User: What is the target, and where is the binding site?

Reply: It is a class I SAM-dependent methyltransferase from Methanonatronarchaeia, or possibly one domain of it. The site is mostly helical, mixing aromatic and aliphatic side chains with lysines and arginines.

User: The target sequence is: MIKKISRYLERRYSNSKFYFKIYATPYIGVLNREIKLSGIKNQEPKKPILNVGCGTMPFTAYYLAKKTGYSVIAIDQNQEMIEKAKKTIKTLEVQNKIQIKKQDAVKTDYSKYQAVFTALHTQPKKQVYRRYLETAEPETPLLIRKPRGLFKNHYDQIDIKPIRCTNHLMLTFDKTCLYMKE

The starting 74-residue minibinder is: METIEELEKEKDELEKIMEKIIDLFEEINDKYLNSDTDDEKMDKIEREVNRIIFILLSIFQIINSKILKLLKNQ

Structure prediction before any mutation:
């Protein structure tokens, strides 16, 4: 009986396009504002966008590709997350635009990317920021999500002054801030 | 009393409604992506869409609970 119910739930809801779309809904507005903040739509797409910390349901990578038309490389260090994210991308039929890679953001060469979008849960953010400064081309946008006050102790942060920020309605983060190497 | 088949049909109809709402909101957002439109209007629309989707998803999960009860009793 418990196995029958568990099998029903797994078959019905595992890797569902529907659940992806529902859970991605709050990110529609988030990515609109982040894309505007980045300025990426005003540029010719010569290099892919990097999404750091893609997660098992890569909402950010999905809307980056869909809204901008850029190719997106989404990275994470957790192999099980990577395998799940690849399966989600296949279910969504967007493999021609989005590549999921196991990659350490602290060791990444940021000169290969037109812009960098960093997940709220990305850590260690200070080391990622330092590596971005060492390797990125000048004027490469770096976008970092900031935790809402109630969640500040749950997420890594940097204390570097941003160029500007945009506001969001999300429970766990209320801002995305733009940084740019000179 | 509703059968599993009838409950699955109700879920399918809710899926279609939620997908249409999300598709419309995506279309609205795409139009505003390329303009300096009033952020206050977009914030209000975003809040209402999120609220409506949350309500519909809650109903969807109630139907799921009914199906699980029926499977448990088989």
């Amino acid at each position: 009986m418990i196995k029958k119910i568990s099998r029903y739930l797994e078959r019905r809801y595992s890797n569902s396009k529907f659940y992806f779309k529902i859970y991605a809904t709050p990110y529609i507005g988030v990515l609109n504002r982040e894309i505007k903040l980045s300025g990426i739509k005003n540029q010719e797409p010569k290099k892919p966008i990097l999404n750091v910390g893609c997660g098992t349901m890569p909402f950010t990578a999905y809307y980056l590709a869909k809204k901008t038309g850029y190719s997106v490389i989404a990275i994470d260090q957790n192999q099980e997350m990577i395998e799940k994210a690849k399966k989600t991308i296949k279910t969504l039929e967007v493999q021609n635009k989005i590549q999921i890679k196991k990659q350490d953001a602290v060791k990444t060469d940021y000169s290969k990317y037109q812009a960098v979008f960093t997940a709220l849960h990305t850590q260690p953010k200070k080391q990622v920021y330092r590596r971005y400064l060492e390797t990125a081309e000048p004027e490469t946008p770096l976008l970092i999500r900031k935790p809402r006050g109630l969640f500040k102790n749950h997420y890594d942060q940097i204390d570097i002054k941003p160029i500007r920020c945009t506001n969001h309605l999300m429970l766990t983060f209320d801002k995305t801030c733009l940084y740019m190497k000179e | 009393m509703e059968t599993i088949e009838e409950l699955e049909k109700e879920k399918d109809e809710l899926e279609k409604i939620m997908e249409k709402i999300i598709d419309l909101f995506e279309e609205i957002n795409d139009k505003y992506l390329n303009s300096d439109t009033d952020d206050e209007k977009m914030d209000k629309i975003e809040r209402e869409v999120n609220r409506i989707i949350f309500i519909l998803l809650s109903i969807f999960q109630i139907i799921n609970s009914k199906i699980l009860k029926l499977l448990k009793n088989q």

How does it sit?

Reply: Two binder helices lie across the site. All structures and binding effects here are computed and would need experiments to confirm them.

User: In the binder's second helix, Glu46 pairs with target Arg33 and touches Leu169, while Val49 and Asn64 graze target Thr25 and Tyr19 respectively. Is binding diminished in the E46Q, V49A, N64T mutant?

Reply: Yes, predicted binding is greatly diminished. Gln46 instead hydrogen-bonds to the backbone of target Thr25 and Gly29, Ala49 has no lasting contact, and Thr64 grazes target Tyr8. The lost salt bridge may matter, but no replacement is isolated.

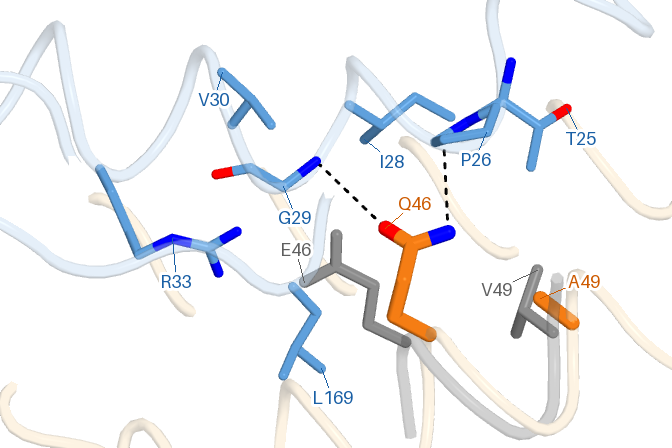
E46Q and V49A near target Thr25 and Arg33, with old side chains gray, new ones orange and target residues blue. Dashes in these pictures mark polar contacts in a single prediction; the description keeps to bonds found in a majority of the models.

User: Phe25, in the binder's first helix, rests against target Ile28. Does F25P sacrifice binding strength?

Reply: Yes, much predicted strength is sacrificed. Pro25 hardly reaches Ile28, and binder Glu26 and Asn29 lose hydrogen bonds. Proline probably distorts the helix.

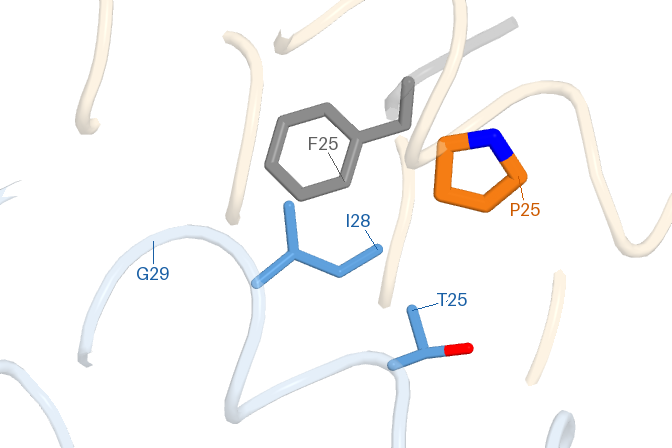
F25P near target Ile28.

User: Binder Glu26 contacts target Ile28 and Tyr63, while Asp30 and Glu46 pair with target Lys67 and Arg33. Categorise E26G, D30Q and E46Q together: affinity-enhancing, affinity-reducing or affinity-neutral.

Reply: Strongly affinity-reducing, by prediction. Gly26 loses contact, and both glutamines exchange salt bridges for hydrogen bonds to the target backbone. Removing acids beside this basic surface may hurt, as may glycine's flexibility.

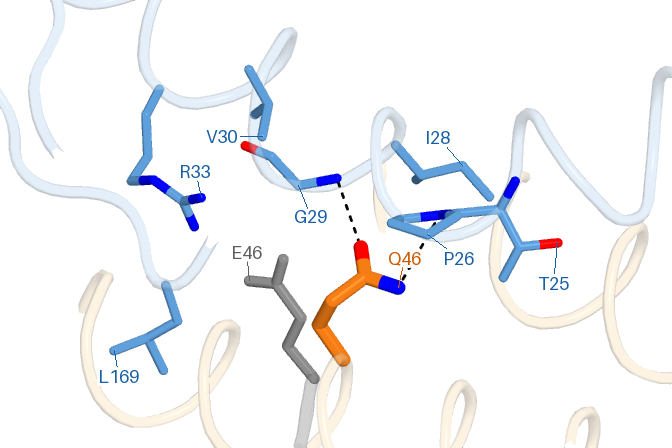
E46Q near target Thr25, Gly29 and Arg33.

User: Would F25Y, at the binder phenylalanine touching target Ile28, strengthen the grip?

Reply: No, predicted binding stays roughly where it was. Tyr25 keeps that contact, suggesting either ring serves.

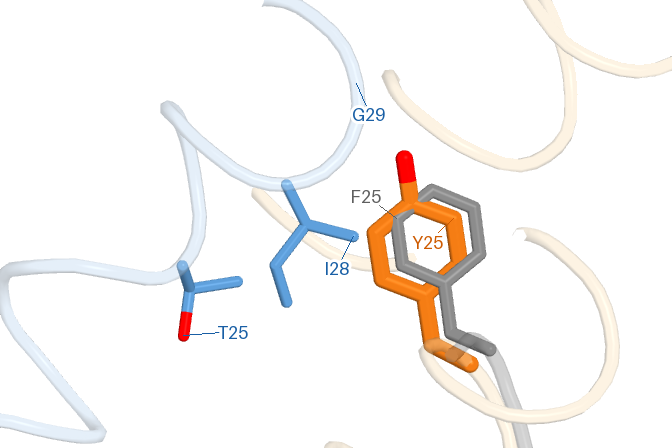
F25Y beside target Ile28.

User: Binder Glu26 hydrogen-bonds to target Tyr63, Asn29 contacts target Ile28 and Asn32, and Ile67 meets target Tyr8. How does the E26R, N29S, I67L mutant stack up against the running best?

Reply: Behind it in predicted binding. Arg26 loses the Tyr63 bond, Ser29 keeps only a backbone hydrogen bond with Asn32, and Leu67 merely brushes Tyr8. Any of these losses could contribute.

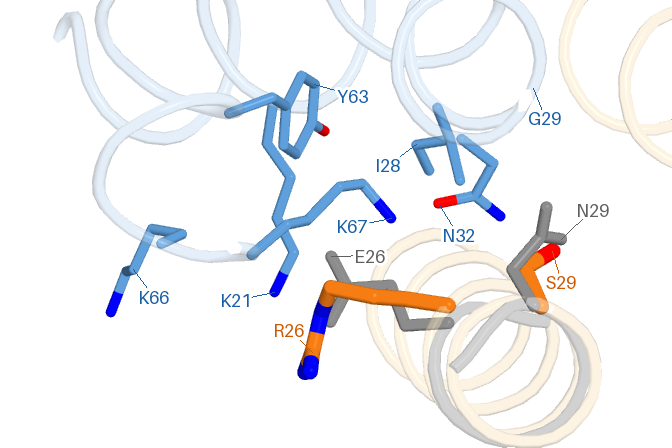
N29S and E26R near target Ile28, Asn32 and Tyr63.

User: Binder Glu15 touches target Phe18, Glu26 meets target Ile28 and Tyr63, and Leu33 lies against target Asn32, Ile35, Lys36 and Lys41. Is binding diminished with E15K, E26R and L33V?

Reply: No, it is predicted to be undiminished. Lys15 adds a hydrogen bond to target Asn15. Arg26 keeps Ile28 but approaches the target's like-charged Lys66, and Val33 retains only Asn32 and Lys36. Gains may offset losses.

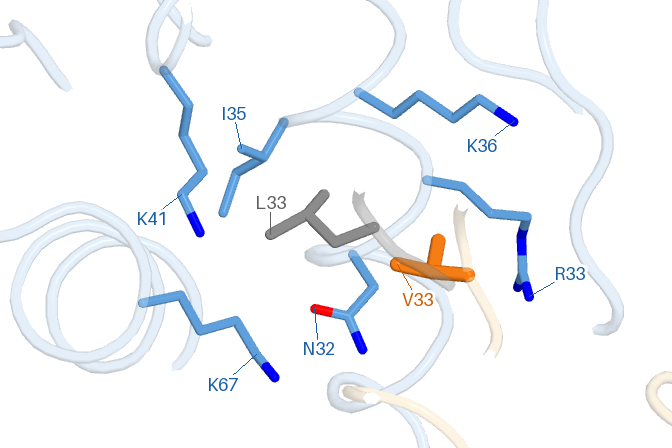
L33V near target Asn32, Ile35 and Lys36.

User: Binder Asn29 touches target Ile28 and hydrogen-bonds to Asn32. Does N29S alone sacrifice strength?

Reply: No, predicted strength improves, making this the running best. Ser29 keeps the backbone bond with Asn32 and gains a hydrogen bond to target Lys67, while binder Asp39 pairs with target Lys36. A smaller polar residue may fit better, so the earlier setback with N29S probably involves its companions.

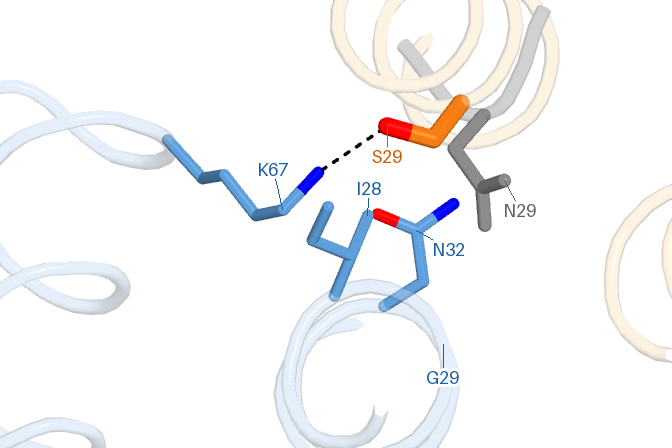
N29S near target Asn32 and Lys67.

User: With N29S carried forward, binder Asn34, Asp43 and Gln74 make polar contacts with target Lys41, Arg33 and Lys4 respectively. How would you categorise N34D, D43F and Q74W together?

Reply: Affinity-neutral, as modelled. Asp34 forms a salt bridge with Lys41, Phe43 lies against target Arg33, Asn167 and Leu169, and Trp74 meets target Met1. These gains may just repay the lost polar bonds.

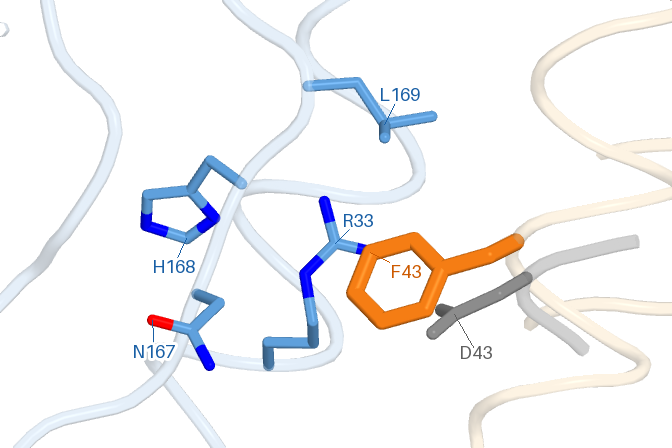
D43F near target Arg33, Asn167 and Leu169.

User: Binder Lys11 hydrogen-bonds to target Tyr8 and sits against the positive Arg12. Would K11E strengthen the grip?

Reply: No, computed binding hardly moves. Glu11 keeps the Tyr8 bond and pairs with Arg12. The contacts do not explain why better charge matching brings no benefit.

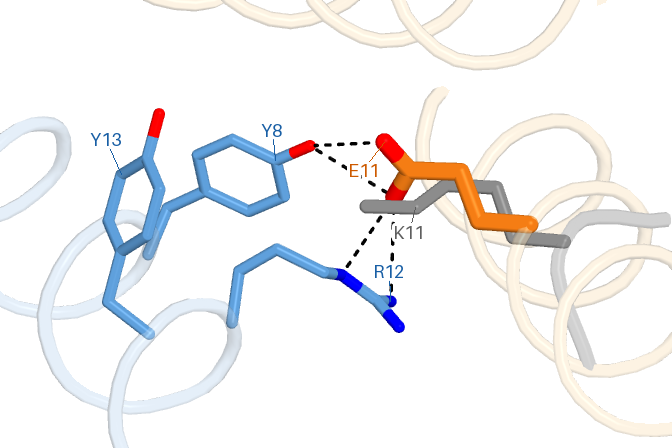
K11E beside target Tyr8 and Arg12.

User: Binder Leu68 leans on target Tyr8. How does L68V compare with the running best?

Reply: Roughly level in predicted binding. Val68 makes no persistent contact, so this interaction seems dispensable.

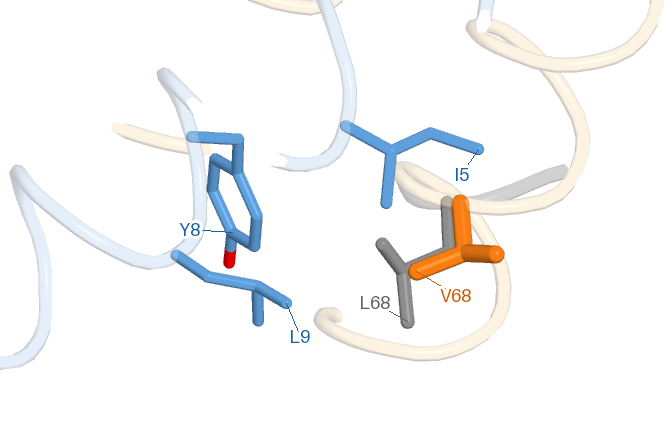
L68V near target Ile5 and Tyr8.

User: Binder Glu15 contacts target Arg12 and Phe18, Phe25 touches target Ile28, and Leu57 touches target Ile22. Is binding diminished with E15Q, F25Y and L57F?

Reply: No, predicted binding is enhanced, and all three join the running best. Gln15 trades the Arg12 salt bridge for a hydrogen bond to target Asn15, Tyr25 keeps Ile28, and Phe57 spans target Phe18, Tyr19, Ile22 and Tyr23. Fuller coverage of that hydrophobic patch is a plausible cause, though L57F is not isolated.

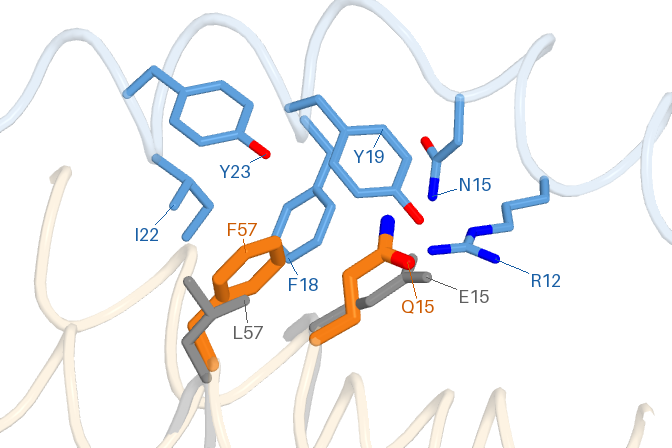
L57F and E15Q near target Asn15, Phe18, Tyr19, Ile22 and Tyr23.

User: Binder Asn64 now hydrogen-bonds to target Tyr8 and touches Arg12. Does N64D sacrifice strength?

Reply: No, predicted strength is preserved. Asp64 keeps the Tyr8 bond and adds a salt bridge with Arg12, perhaps offset by the cost of shedding water.

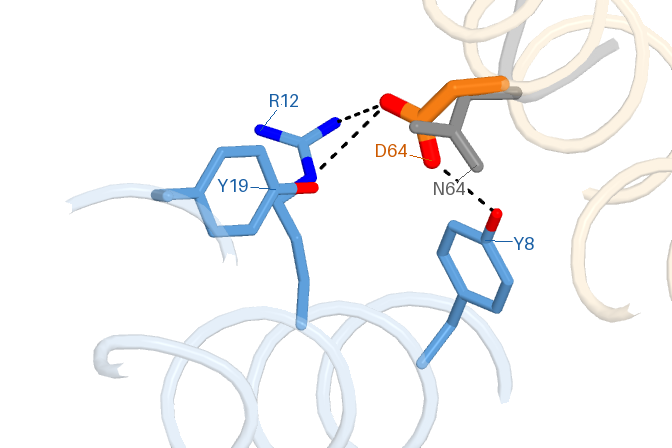
N64D beside target Tyr8 and Arg12.

User: Binder Phe60 nestles against target Phe18 and Tyr19. Which category fits F60Y?

Reply: Affinity-neutral, by prediction. Tyr60 keeps both contacts and hydrogen-bonds to target Asn15, suggesting the ring matters more than the hydroxyl.

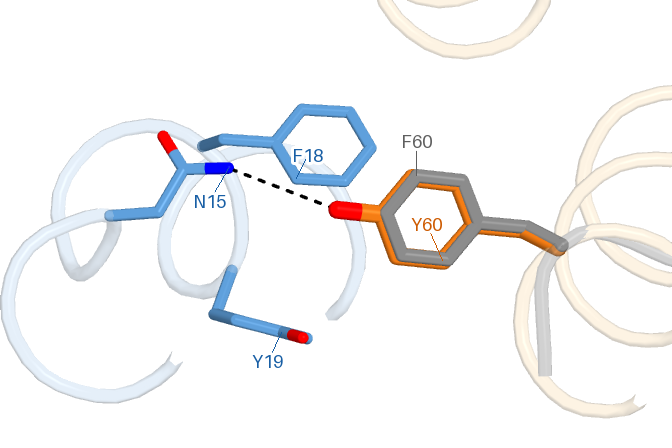
F60Y near target Asn15, Phe18 and Tyr19.

User: Binder Met42 has no stable contact with the target. Would M42E strengthen the grip?

Reply: No, expected binding stays about the same. Glu42 hydrogen-bonds to target Asn32 and pairs with Lys36, which may add little because binder Asp39 already engages that lysine.

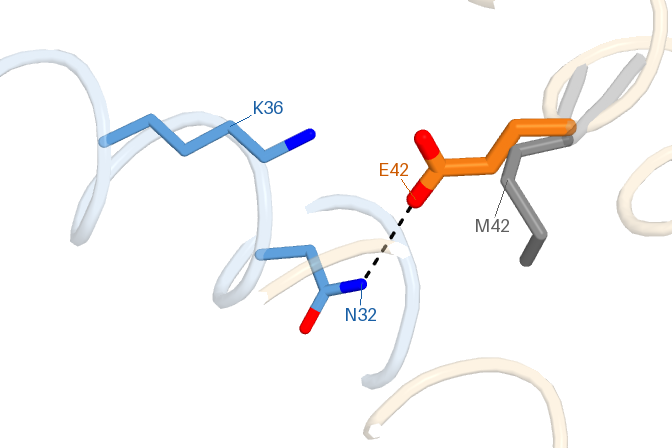
M42E near target Asn32 and Lys36.

User: Binder Glu8 pairs with target Arg11, while binder Lys11 grazes target Tyr8 and Leu68 rests on it. How does the E8I, K11S, L68M mutant stack up?

Reply: Roughly level with the running best in modelled binding. Ile8 meets Tyr8, Ser11 skims target Arg12, and Met68 shifts to target Leu9. Nonpolar contact may compensate for the lost salt bridge.

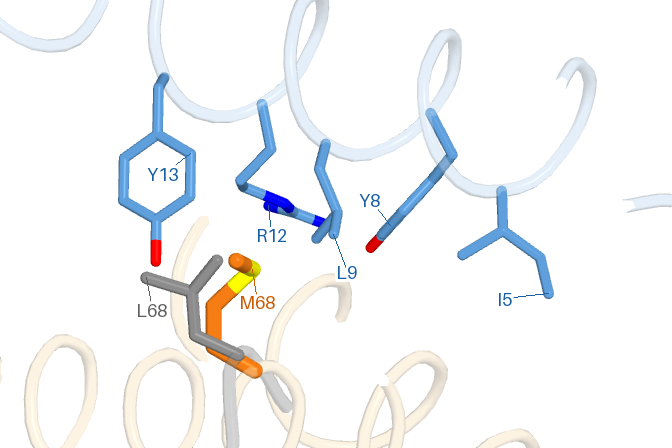
L68M near target Tyr8 and Leu9.

User: Is binding diminished by L68M alone, at the binder leucine touching target Tyr8?

Reply: No, predicted binding is undiminished. Met68 reaches target Ile5 as well as Tyr8, again suggesting a tolerant position.

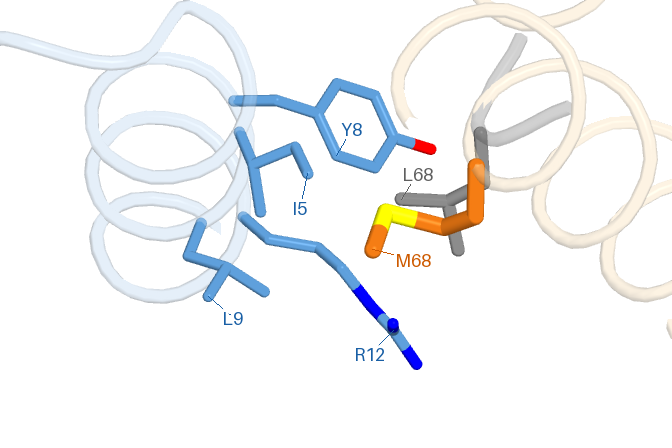
L68M beside target Ile5 and Tyr8.

User: Binder Lys72 only brushes target Met1 and Ile5. Does K72W sacrifice strength?

Reply: No, computed strength is preserved. Trp72 settles against both, but this edge may be too exposed to reward a larger side chain.

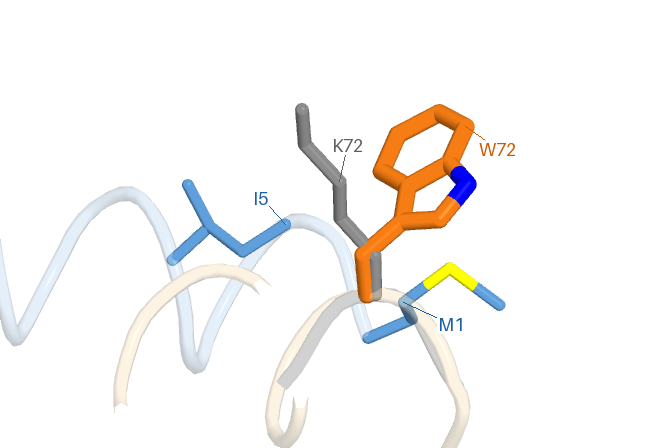
K72W beside target Met1 and Ile5.

User: Which design is best overall?

Reply: The one carrying E15Q, F25Y, N29S and L57F, predicted to bind far better than the start, with a confidently modelled interface.

Its sequence is: METIEELEKEKDELQKIMEKIIDLYEEISDKYLNSDTDDEKMDKIEREVNRIIFILFSIFQIINSKILKLLKNQ

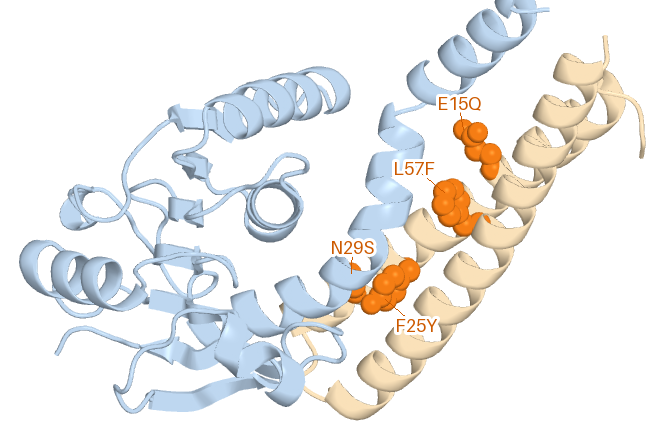
The final complex, with the target pale blue, the binder pale orange and side chains that differ from the start as orange spheres.

User: What does this target want from a binder?

Reply: The predictions favor hydrophobic cover over target Phe18, Tyr19, Ile22 and Tyr23, using aromatic rings at binder positions 57 and 60 supported by binder Met18, Ile22 and Ile53. Binder Gln15 supplies a hydrogen bond alongside. Further along, they favor phenylalanine or tyrosine at 25 against target Ile28, and a small polar serine at 29 near target Asn32 and Lys67, the only replacement to help on its own.

They also favor keeping acids at binder positions 30 and 46, facing target Lys67 and Arg33, though that evidence comes from combined replacements. They argue against proline at 25 and, less certainly, glycine at 26. Extra salt bridges, or more bulk near the binder's C-terminus, bring no clear predicted gain.